# Mutations in a nanobody designed against ribonuclease VapC

The target was ribonuclease VapC from Pseudomonadota.

Target sequence: MIAVDTNILVRCLTLDDPAHVPAAKALLAHGDGVFVAKTVLLELEWVLRAAYKLSQPTIQSALEKLLGLPNLSVENPNHVAQALDGYSRGLDFADALHLAASPADEGLFSFDARFVSVAAAAGHLVRLAGSVPAAPGA

Starting nanobody sequence, numbered sequentially rather than by an antibody scheme: QVKLEESGGGLVQAGGSLRLSCAASGSTDDVQVMGWFRQAPGKEREFVADINTIIGTTYYADSVKGRFTIYRDNYKNTVYLQMNSLKPEDTAVYYCNAQVALEVDDYWGQGTQVTVSS

Predicted complex (target, then binder):
Amino acid sequence: MIAVDTNILVRCLTLDDPAHVPAAKALLAHGDGVFVAKTVLLELEWVLRAAYKLSQPTIQSALEKLLGLPNLSVENPNHVAQALDGYSRGLDFADALHLAASPADEGLFSFDARFVSVAAAAGHLVRLAGSVPAAPGA
Amino acid sequence: QVKLEESGGGLVQAGGSLRLSCAASGSTDDVQVMGWFRQAPGKEREFVADINTIIGTTYYADSVKGRFTIYRDNYKNTVYLQMNSLKPEDTAVYYCNAQVALEVDDYWGQGTQVTVSS
């Protein structure tokens, strides 16, 4: 099983570098499997949004098609699936992935009130920092 | 599972114009790049022009830049190559090419002959 970095995935998704696209596609089709780390997915979404100016629905579709490849394995696939669901519901992808990777017992804390609100609407607990009440007894 | 059908080739005098068309059918929602290659007798297939719908760019080979224009009709999944100021060295079979994100193999048309006489 091989692993690929963000730039390999960018070439396969955007097709914007004819000199490198054939080699990138060949790696992604590796018959013994291809691994993608969560940190690579995190960077990939950012590159597509920030450098390529792609819309959220376009990026969502690209990530779903990538993760649907039969030879591809992703780090913590349950976290990634939850992150994509949160992303579809209005969370920033980084926020959704952080939330999915966080322990559920006391929740993830954030200063971002929008993150708290959107997460709650999607059924996930994110707590606003700086207004946390006194903790109850152990 | 993309099928490409070229049309618009033919015989034209040097300095003339032709417009090639390539219609894509089948599973076309994922086609991101459409373009043209050409092959003259005894030569390797060479890139001519393409259009990338994801990043909104066009690319041209130096030999055709300023003379050829590529554009796409997204409703019909059709790409056009407007060829102006044609030269005898533009004589070739022109092949439509389509690329799908995450797919290793490109899709190719059967080709259309362009012949430029002096």

Each mutation's effect was judged from a predicted complex, so structures and outcomes alike were computed rather than measured.

The first candidate, Y59N in the binder's CDR2, was predicted to bind about as well as the starting design, which remained the baseline. The tyrosine had only grazed target D16, and the asparagine made no lasting contact. Binder D30 gained packing against target K65, without apparent benefit.

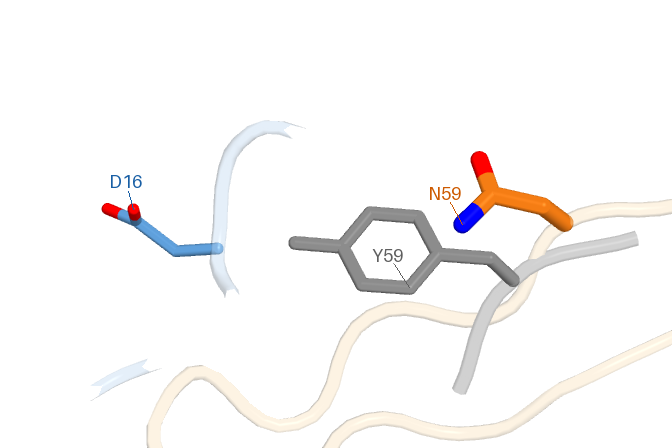
Y59N is shown with target D16, with the old side chain in gray, the new one in orange and the target residue in blue. These views use one predicted model apiece and draw its polar contacts as dashes; a bond that most other predictions lack is treated as absent in the text.

A101V, in CDR3, gave a poorer predicted binder and was set aside. The alanine had rested against target L13, whereas the valine candidate could not be placed reliably on the target. The site may have lacked room for a branched side chain.

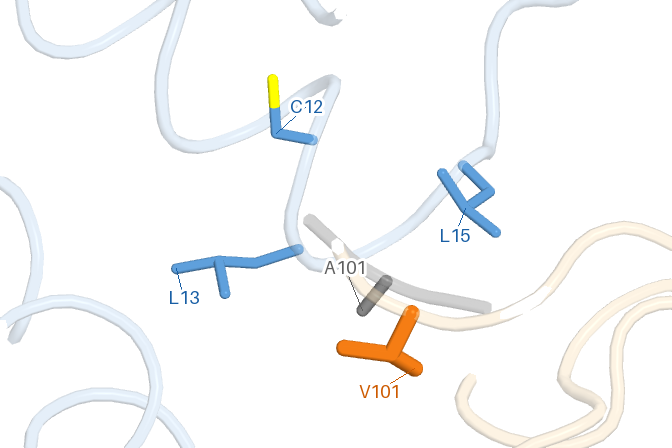
A101V is shown with target C12, L13 and L15.

With A101D at the same position, the nanobody was expected to be a much weaker binder, and alanine was retained. No dependable complex emerged, but replacing a methyl group with a carboxylate beside nonpolar target L13 would probably have carried a desolvation cost as well as adding bulk.

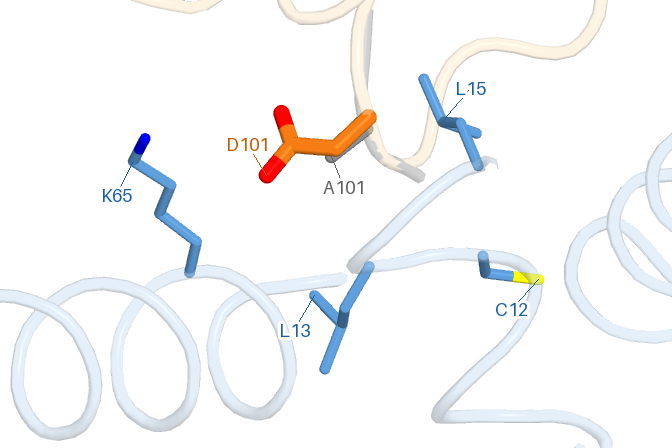
A101D is shown with target C12, L13, L15 and K65.

The neighbouring CDR3 mutation, L102Y, was predicted to bind far worse and was discarded. The leucine had formed a backbone-to-backbone hydrogen bond with target C12 while nestling among target C12, L13, K65 and L66. With tyrosine the binding geometry became uncertain, suggesting that a large ring with a polar tip did not suit this mostly hydrophobic, helical site.

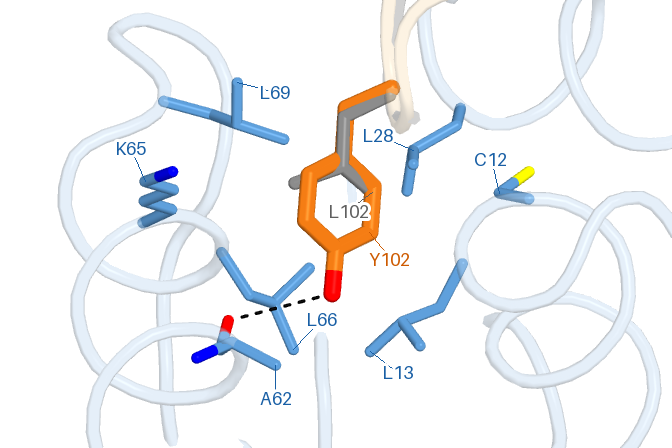
L102Y is shown with target residues including C12, L13, K65 and L66.

The L102I candidate was a poorer predicted binder, so leucine stayed. Isoleucine preserved the backbone hydrogen bond and the contacts with target L13, K65 and L66, but exchanged packing against target C12 for contacts with target L28 and L69. Because the two side chains are isomers, the loss pointed to shape: branching nearer the backbone apparently gave a less suitable fit.

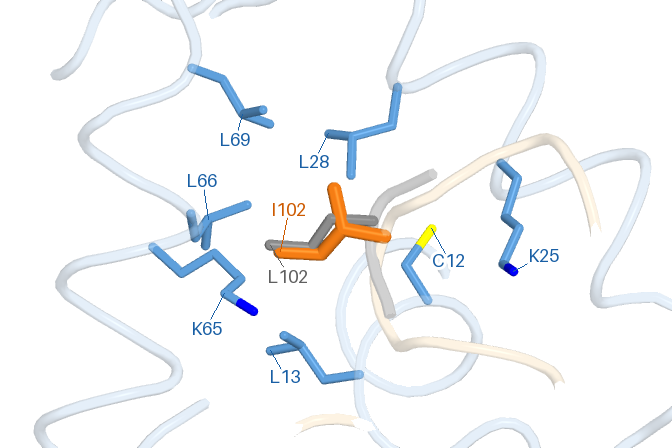
L102I is shown with target residues including C12, L13, L28, K65, L66 and L69.

In CDR2, N52D produced a candidate that was predicted to bind worse and was not kept. The asparagine had hydrogen-bonded to the backbone of target T14, a loop residue that the aspartate merely brushed. An amide can donate a hydrogen bond and a carboxylate cannot, which may account for the difference. Elsewhere, binder I55 lost contact with target Y52, while binder Y59 gained packing against target P18 and binder Q99 a hydrogen bond to target K25.

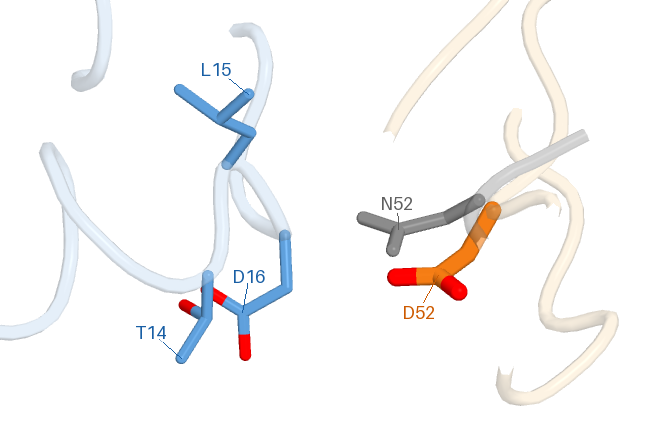
N52D is shown with target T14, L15 and D16.

Back in CDR3, L102M gave a far poorer predicted binder and was dropped. The leucine's defined seat among target C12, L13, K65 and L66 gave way to a complex too uncertain to interpret. Together with the tyrosine and isoleucine results, the failure of flexible, nonpolar methionine suggested that this site depended on leucine's shape as well as its hydrophobicity.

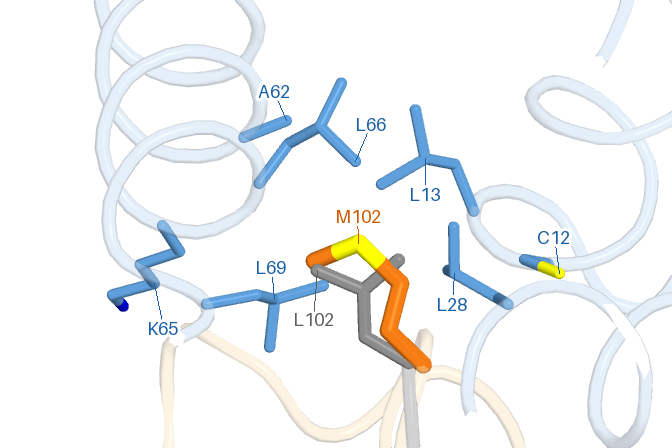
L102M is shown with target residues including C12, L13, K65 and L66.

The CDR2 mutation I54L yielded a better predicted binder, which became the baseline. The isoleucine had lain against target L54, which happens to share its number. The new leucine held that contact and also reached target T14. Moving the branch outward probably let one nonpolar side chain span both of these target loop residues.

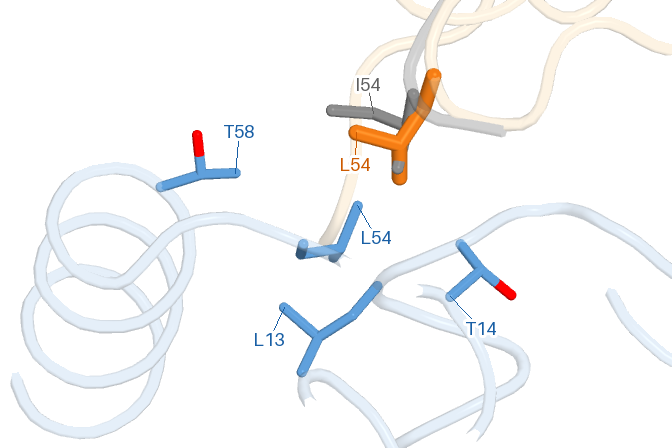
Binder mutation I54L is shown with target L13, T14, L54 and T58.

With Q99D in CDR3, the nanobody was expected to be neither a stronger nor a weaker binder, and the baseline stood. The glutamine had made only glancing contact with target L15, V21 and K25. The aspartate packed against target L15 and formed a salt bridge with target K25. The cost of drawing two charges away from water may have cancelled their attraction.

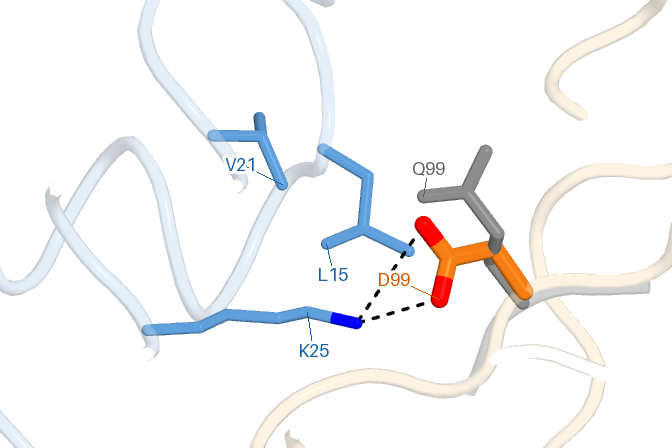
Q99D is shown with target L15, V21 and K25.

The candidate carrying D30F, in CDR1, was predicted to bind better, and the mutation joined I54L in the baseline. The aspartate had formed a salt bridge with target K65, whereas the phenylalanine lay against target S61, A62 and K65. Small residues and the hydrocarbon stem of a lysine can offer a ring a good resting surface on a helix. Binder E103 also gained a salt bridge with target K65 in this model, perhaps offsetting the one lost.

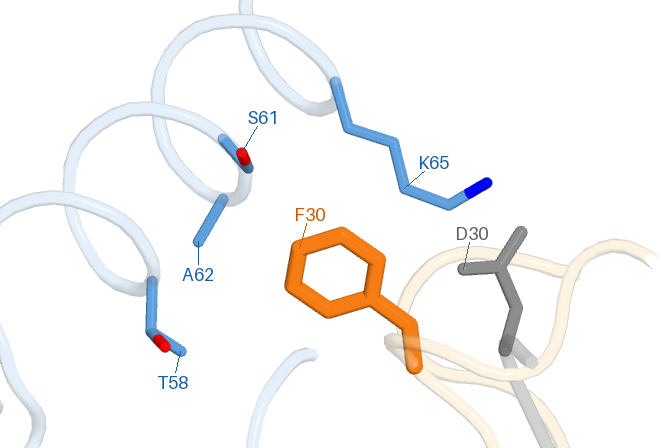
D30F is shown with target T58, S61, A62 and K65.

Also in CDR1, Q32H gave a comparable predicted binder and was not adopted. In the baseline, the glutamine hydrogen-bonded to the backbone of target L13 and leaned on target L15. Histidine did both as well, which was consistent with the unchanged outcome, although binder V104 also picked up a contact with target K25.

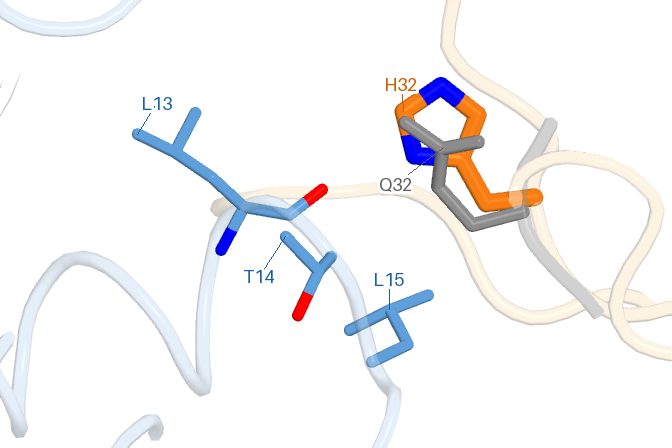
Q32H is shown with target L13, T14 and L15.

The Q32R candidate was expected to be a stronger binder and became the baseline, carrying I54L and D30F with it. Arginine kept the hydrogen bond to the backbone of target L13 and the contact with target L15, and added packing against target T14. Its long side chain seemed able to cover more of this stretch than glutamine or histidine. No salt bridge appeared, so the contacts gave no direct reason to credit its charge.

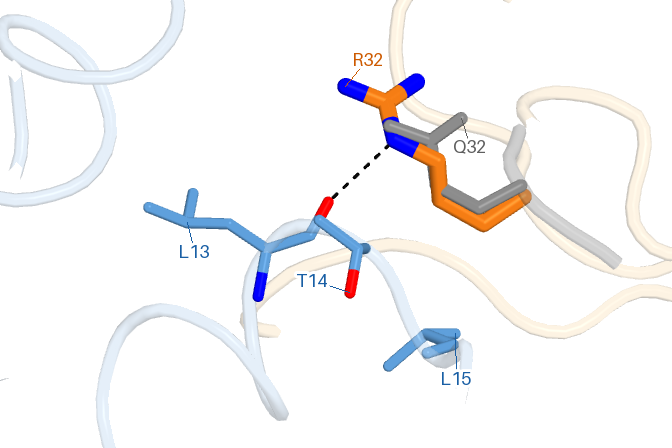
Q32R is shown with target L13, T14 and L15.

In CDR3, A101L made a much poorer predicted binder and was rejected. Like alanine, the leucine touched target L13, and it also reached target K65, but binder F30 lost its contact with target A62. The extra bulk may have disturbed the seating of the surrounding interface.

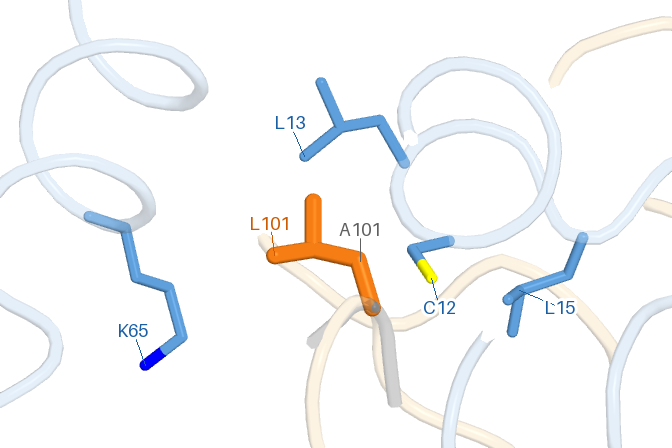
A101L is shown with target C12, L13, L15 and K65.

The A101W candidate was predicted to bind far worse, leaving the baseline unchanged. Where alanine had tucked against target L13, tryptophan yielded no trustworthy arrangement of the two proteins. Branched, acidic and aromatic replacements had all fared worse here, and their greater size was the simplest shared explanation.

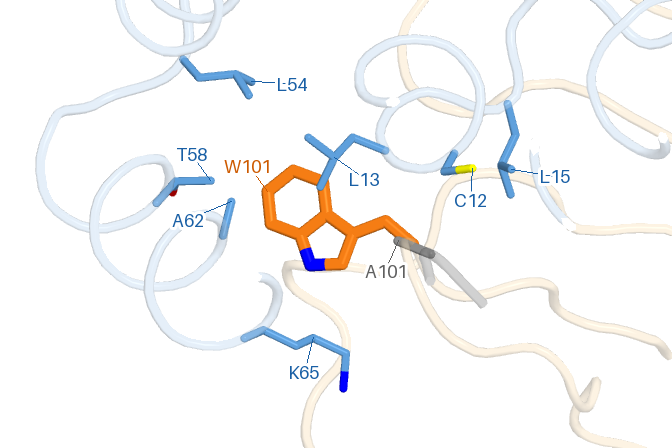
A101W is shown with target residues including C12, L13, L15, A62 and K65.

With L54Y in its CDR2, the nanobody was expected to be a weaker binder, and the leucine was kept. Tyrosine maintained the contacts with target T14 and L54 and extended to target T58, while binder V104 gained packing against target K25. These contacts did not explain the decline, though a rigid, partly polar ring may have fitted less comfortably than leucine.

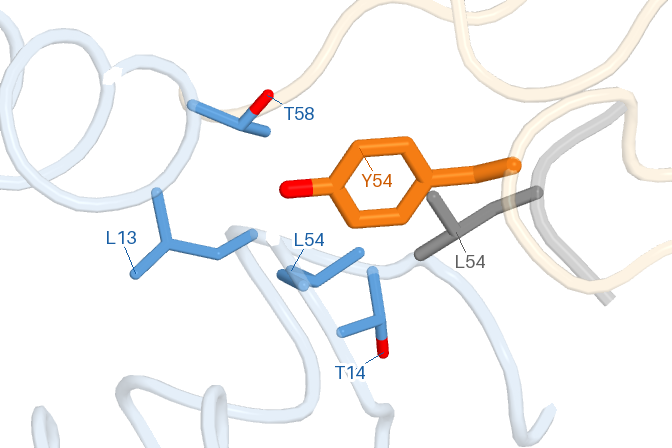
Binder mutation L54Y is shown with target L13, T14, L54 and T58.

The best design overall combined D30F, Q32R and I54L. It was a far better predicted binder than the starting nanobody, and its interface was modelled with confidence.

Final sequence: QVKLEESGGGLVQAGGSLRLSCAASGSTDFVRVMGWFRQAPGKEREFVADINTLIGTTYYADSVKGRFTIYRDNYKNTVYLQMNSLKPEDTAVYYCNAQVALEVDDYWGQGTQVTVSS

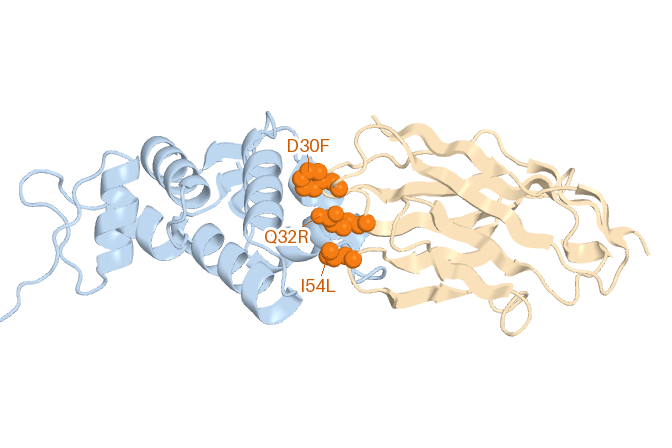
The whole final complex is shown with the target in pale blue, the binder in pale orange and the side chains changed by D30F, Q32R and I54L as orange spheres.

The predictions favored a binder that gripped target residues C12 to D16 with all three CDRs, combining hydrogen bonds to the target backbone with close nonpolar packing. CDR3 was the most demanding. It needed a small alanine at 101 against target L13, and a leucine at 102 that bonded through its backbone to target C12 and fitted among target C12, L13, K65 and L66. The backbones of binder V100 and E103 added hydrogen bonds to target K25.

In CDR2, the preferred residues were a neutral amide, N52, bonding to the backbone of target T14 and L15, and a leucine at 54 spanning target T14 and L54. In CDR1, they were an aromatic ring at 30 against target S61, A62 and K65, and a long hydrogen-bond donor, arginine, at 32 along target L13 to L15. Binder V33 lay against target L15, and binder I55 against target D16 and Y52, but neither position was varied.

The predictions argued against enlarging binder A101, replacing L102 even with a similar hydrophobic residue, and placing aspartate at 52 or tyrosine at 54. Added contacts alone were a poor guide, since a new salt bridge at binder position 99 brought no predicted gain, and the wider reach of A101L and L54Y came with weaker predicted binding.